# Mutating a nanobody against an antibiotic biosynthesis monooxygenase

The target is an antibiotic biosynthesis monooxygenase from Hyphomicrobiales.

Target sequence: MPKFANVVTIEVAPGRRDQVVALLAAHKARLKSEPGTLQFEVLLPKDDDTKVLSFEMYRDAAAFEVHLNGASLAQLREETAGMVMKLHGVHCAVVD

Starting nanobody, numbered sequentially along the chain: QVQLQESGGGLVQAGGSLTLSCAVSGLKFSLLDLGWFRQAPGKEREFVAAIDKLFLLTYYTDSVKGRFTISRDNAKNTVFLQMNSLKPEDTAVYYCAAGRAFDVDDDDPALKYAYWGQGTQVTVSS

Co-folded model of the target and the binder:
Amino acid sequence: MPKFANVVTIEVAPGRRDQVVALLAAHKARLKSEPGTLQFEVLLPKDDDTKVLSFEMYRDAAAFEVHLNGASLAQLREETAGMVMKLHGVHCAVVD
Amino acid sequence: QVQLQESGGGLVQAGGSLTLSCAVSGLKFSLLDLGWFRQAPGKEREFVAAIDKLFLLTYYTDSVKGRFTISRDNAKNTVFLQMNSLKPEDTAVYYCAAGRAFDVDDDDPALKYAYWGQGTQVTVSS
């Protein structure tokens, strides 16, 4: 099964971006125990302080399902409650 | 074969409640963003509610905020719409929808959903 990327735009609540970034960084560190999650990067738009992006790469769809059902994402959902206003993700094929 | 099957519709008096369910098969449910849409007679289908797979963040059209609640149960492969304080203007066929992308700020959020149910009728009498 082909690997794919998920590019996520997260709109944060006013004044919460630093907290959301810290929680995403802790989440990234926990993902070292998810071998099917190949890469997870937290990105800050240089001219928009209302958003945080993540770039995520998975071995395949099964690995992404493991991530979605994983304990680290469940923890992140609880920790960020009330801090995320909107999000959207774009599933991308990886061009080799 | 992908199947989305709504249930729980019916006739209810204004002020009443209904719970809609949508069972999804033929896809990995946990990978899906999910939504509810409705279409009243003579009107275009409109967005009602959505829930994403990543943060389980919920979105609602303004006319249903505070009255409707979307939820999902990944173990049962089911998305729900709890409808409280129903009004005659909520009368419509309700459709569940599933897709891999989610963007409720799009001008036409229906474009993000590849799979649709057959619909269930909700009728709210005054």

All structures and binding effects here are model predictions, and experiments might show something different.

## Round 1: L56F

L56F, in CDR2, makes the nanobody a better predicted binder and becomes the incumbent. Both side chains lie against the target's helical R77, but a flat ring may suit arginine better. The gain could also arise nearby: binder F55 now reaches target I10 and T80, and binder S30 moves its hydrogen bond from E65 to N69. Meanwhile, binder K53 and Y59 lose their packing with L68 and K86, respectively.

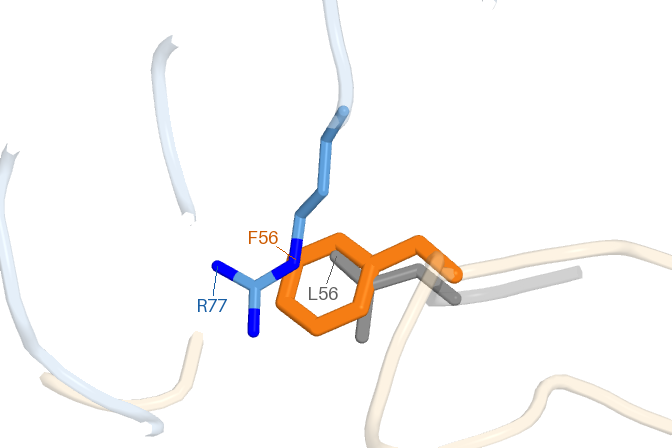
L56F beside target R77, with the old side chain gray, the new one orange and target residues blue. The close-ups each come from a single predicted structure, whose polar contacts are dashed; the text counts only contacts that most of the models share.

## Round 2: L54V

Shortening CDR2's L54 to valine is computed to be unfavorable. Leucine touches the target's strand residues V8 and L87. Valine keeps L87 and the backbone hydrogen bond to R77 but loses V8, and may be too small to fill this hydrophobic space. Hydrogen bonds gained elsewhere, to target E65 and N69, do not compensate.

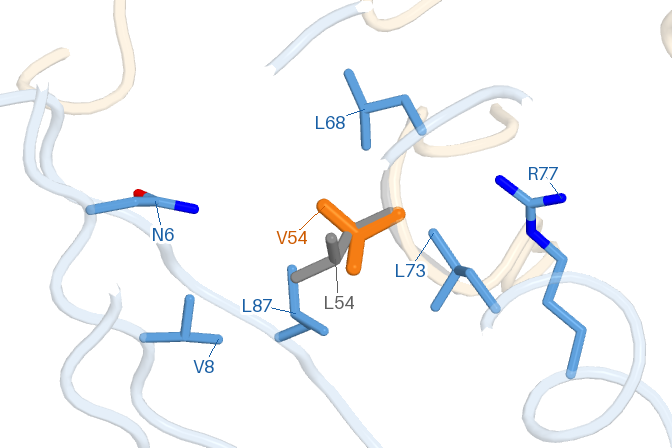
L54V among target residues including V8, R77 and L87.

## Round 3: D52Y

With D52Y in CDR2, the nanobody is a far poorer predicted binder. The small aspartate rests against target L87. The tyrosine variant cannot be placed reliably on the target, so crowding by the large ring is only a possible explanation.

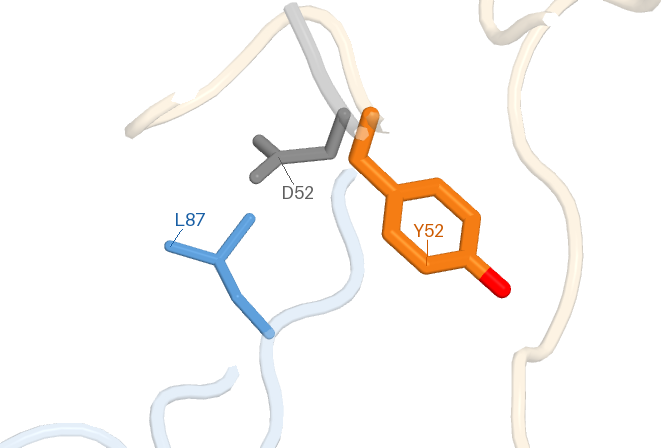
D52Y near target L87.

## Round 4: F55E

F55E is computed to be highly unfavorable. This CDR2 phenylalanine sits among target I10, L76, T80, V84 and L87, a largely nonpolar patch between helix and strands. No dependable binding arrangement emerges with glutamate, plausibly because burying a charge there costs hydration and offers little in return.

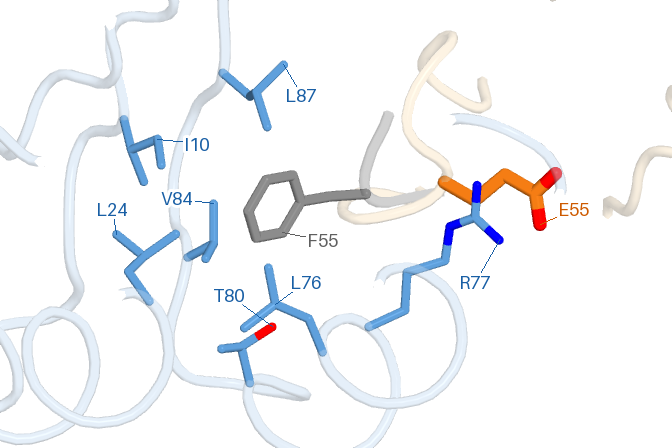
F55E with target residues including I10, L76, T80, V84 and L87.

## Round 5: D52I

D52I yields a much poorer predicted binder. Isoleucine might seem a natural partner for target L87, which the aspartate touches, yet the modelled complex becomes uncertain. Since tyrosine has the same effect, aspartate's compact, polar side chain may help shape CDR2.

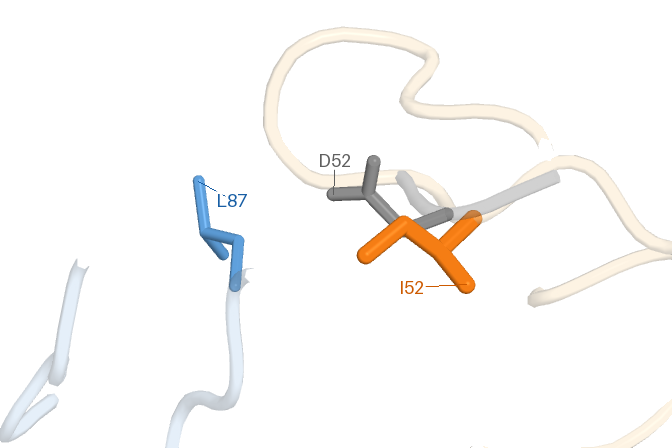
D52I next to target L87.

## Round 6: F55L

F55L is computed to be favorable and joins L56F in the incumbent. Leucine holds on to target L76 and L87 while giving up I10, T80 and V84. Elsewhere, binder L31 gains L68, L54 gains F64, and Y59 regains K86. A smaller side chain that is still hydrophobic may let the surrounding loops settle more closely onto the target.

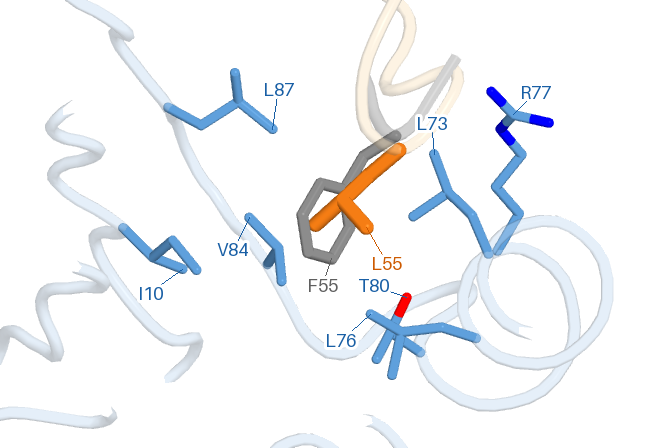
F55L amid target residues including I10, L76, T80, V84 and L87.

## Round 7: V104I

The CDR3 mutation V104I leaves predicted binding about the same, and the incumbent stands. Valine lies against target K86, whereas isoleucine only grazes K86, L87 and H88. The extra carbon apparently finds no pocket to fill.

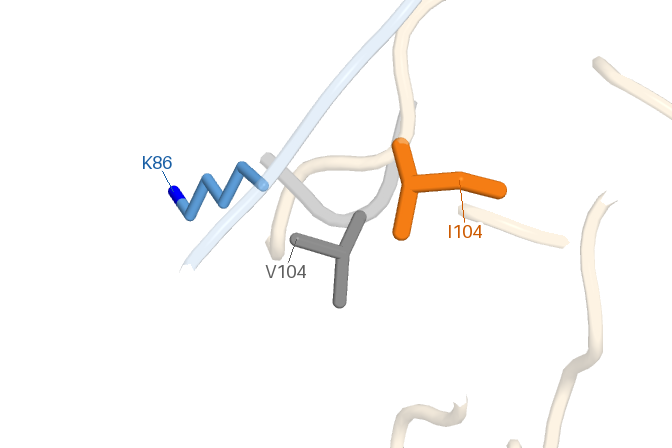
V104I alongside target K86.

## Round 8: L57E

The L57E variant is a poorer predicted binder. In CDR2, leucine covers target V84, K86 and L87, and glutamate keeps only V84. No salt bridge forms with K86, so the mutation probably gives up nonpolar cover without earning anything from its charge.

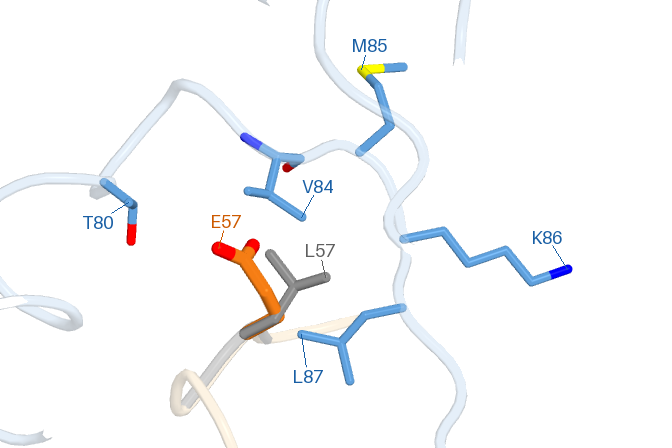
L57E facing target T80, V84, M85, K86 and L87.

## Round 9: L55Q

L55Q is computed to be strongly unfavorable. Leucine nestles against target L76 and L87, while the glutamine variant has no trustworthy placement. Glutamine is uncharged, so together with the glutamate result this suggests that the patch rejects polarity itself.

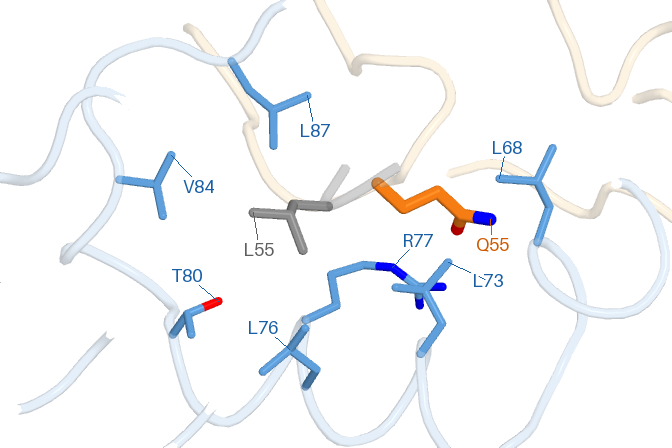
L55Q with target residues including L76, R77 and L87.

## Round 10: D105N

D105N, in CDR3, is computed to be roughly neutral and is not kept. Aspartate touches target K86 and forms a salt bridge with it, but asparagine merely brushes the lysine. The charge pair seems to add little, as is common where water competes for both partners.

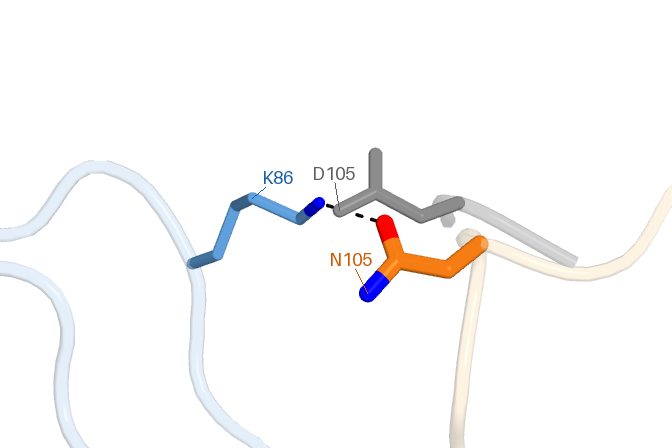
D105N near target K86.

## Round 11: F102V

Predicted binding hardly changes with F102V, so the incumbent stays. The CDR3 phenylalanine only skims target L87 and H88, and valine makes no lasting contact. The ring appears to carry little of the interface.

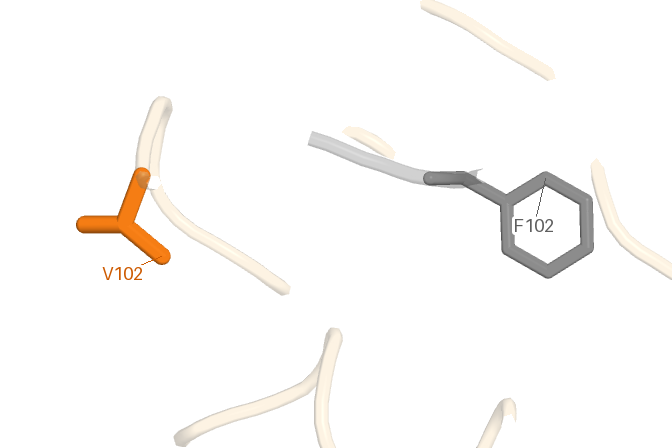
F102V, with the old binder laid onto the new pose and no target residue close enough to be drawn.

## Round 12: L57V

L57V gives a better predicted binder and is carried forward with F55L and L56F. Valine retains target V84 and L87 but releases K86, and binder D52 draws back from L87. These losses alone do not explain the gain. Valine may cover the nonpolar pair more economically, and unlike glutamate it brings no charge to them.

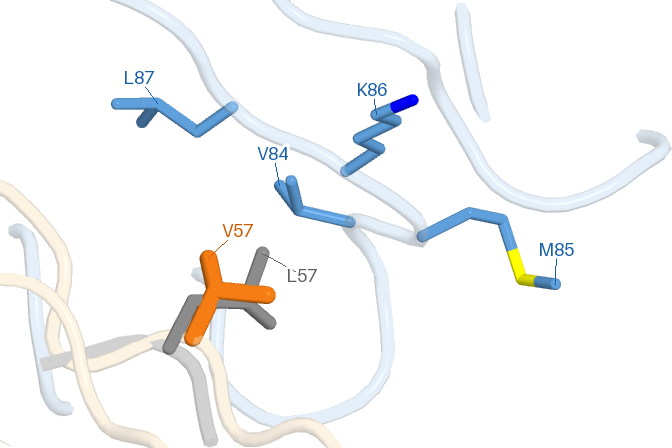
L57V opposite target V84, M85, K86 and L87.

## Round 13: L54I

L54I is about even with the incumbent in predicted binding and is not adopted. Isoleucine keeps target L87 and the backbone hydrogen bond to R77, but loses V8 and F64. Binder L31 and V104 also slip off L68 and K86, respectively. Valine lost V8 too and fared worse, albeit in an earlier incumbent, so hydrophobic volume may matter more than that particular contact.

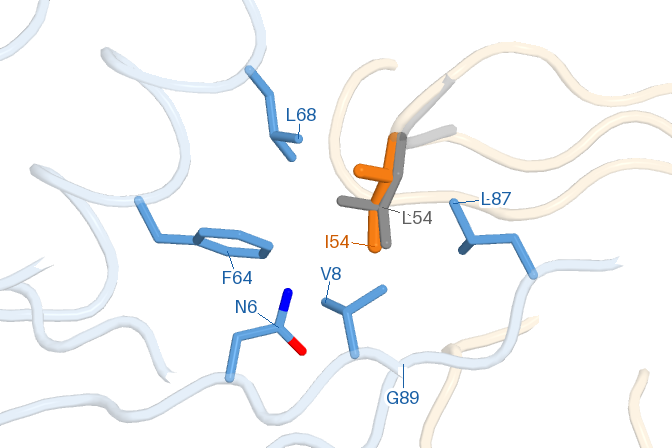
L54I among target residues including V8, F64 and L87.

## Round 14: Y59L

Replacing CDR2's Y59 with leucine is computed to be unfavorable. Tyrosine lies along target K86 and hydrogen bonds to the backbone of L87. Leucine has no hydroxyl for that bond and only faintly contacts M85. Binder V104 also loses K86, while D103 gains H88. The tyrosine probably helps secure the nanobody to this strand.

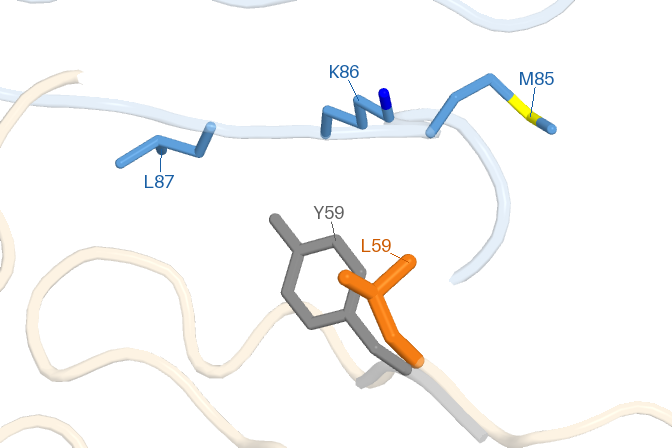
Y59L beside target M85, K86 and L87.

## Round 15: K28T

The CDR1 mutation K28T has little computed effect and is left behind. Threonine still touches the target's helical E65, although lysine's salt bridge is gone, and binder V104 loses its contact with K86. As with D105N, the charge pair looks dispensable.

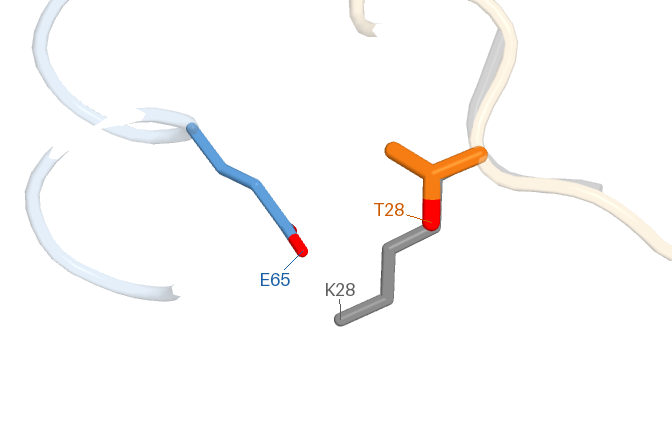
K28T next to target E65.

## Round 16: D103N

D103N is neither a better nor a poorer predicted binder, and the incumbent remains. The CDR3 aspartate has no consistent partner on the target, while asparagine settles against H88. That added contact is apparently too peripheral to matter.

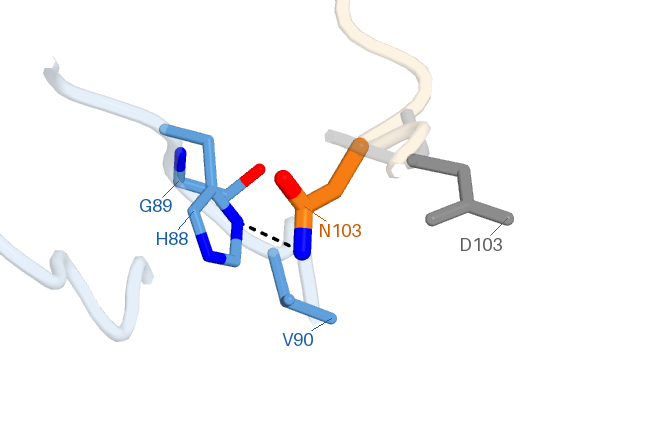
D103N near target H88, G89 and V90.

## Round 17: A101N

With A101N, also in CDR3, predicted binding is essentially unchanged, so alanine stays. Alanine makes no regular contact with the target. Asparagine lightly brushes H88 and G89, and binder D103 comes to rest against H88. Again, extra contact along this stretch brings no clear benefit.

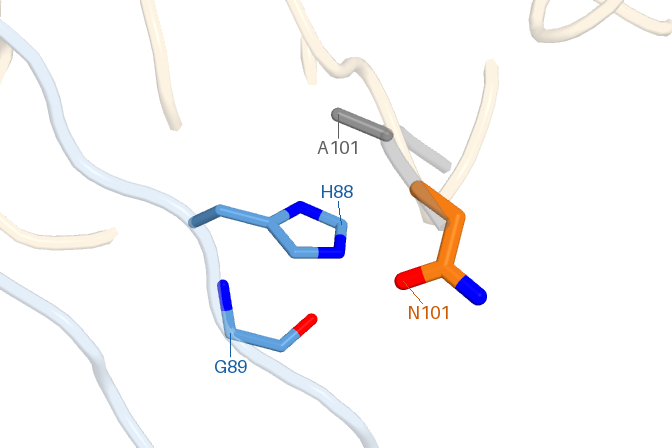
A101N alongside target H88 and G89.

## Round 18: D52H

D52H is computed to be unfavorable and is dropped. The incumbent's aspartate only grazes target L87, and histidine makes fuller contact, so the contacts do not explain the decline. Tyrosine, isoleucine and histidine are all bulkier than aspartate and lack its negative charge, and either difference could disturb CDR2.

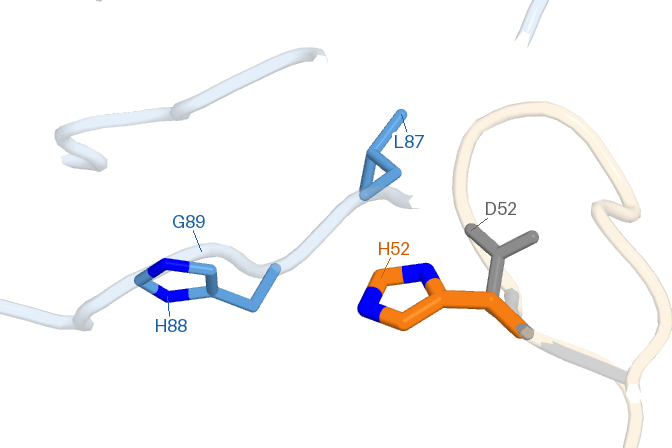
D52H with target L87, H88 and G89.

## The resulting design

The best design comes from round 12 and combines F55L, L56F and L57V. It is a far better predicted binder than the starting nanobody, and its interface is modelled with confidence.

Final sequence: QVQLQESGGGLVQAGGSLTLSCAVSGLKFSLLDLGWFRQAPGKEREFVAAIDKLLFVTYYTDSVKGRFTISRDNAKNTVFLQMNSLKPEDTAVYYCAAGRAFDVDDDDPALKYAYWGQGTQVTVSS

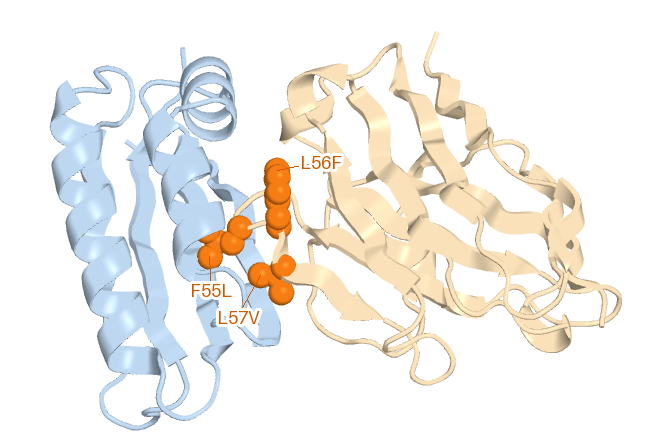
The whole final complex, with the target pale blue, the binder pale orange and the side chains that differ from the start as orange spheres.

## What this target wants

The predictions favor a hydrophobic CDR2 fitted between the target's helices and strands, with target L87 at the center. At binder position 54 they favor leucine or isoleucine over the smaller valine. They prefer leucine at 55 against target L76 and L87, phenylalanine at 56 against R77, and compact valine at 57 against V84 and L87.

Around this core, they favor keeping binder D52, perhaps for loop shape, and Y59, whose hydrogen bond reaches the target's L87 backbone. Binder K53 hydrogen bonds to target R77 and H91, and S30 and L31 meet the helix from F64 to N69, but these positions are untested.

The changes to avoid, according to the predictions, are polar or charged side chains at 55, glutamate at 57, bulkier replacements at 52 and loss of the tyrosine at 59. The CDR3 mutations tried, and removal of either salt bridge to target E65 or K86, make little computed difference. Side-chain fit in CDR2 appears to count for more than simply adding contacts.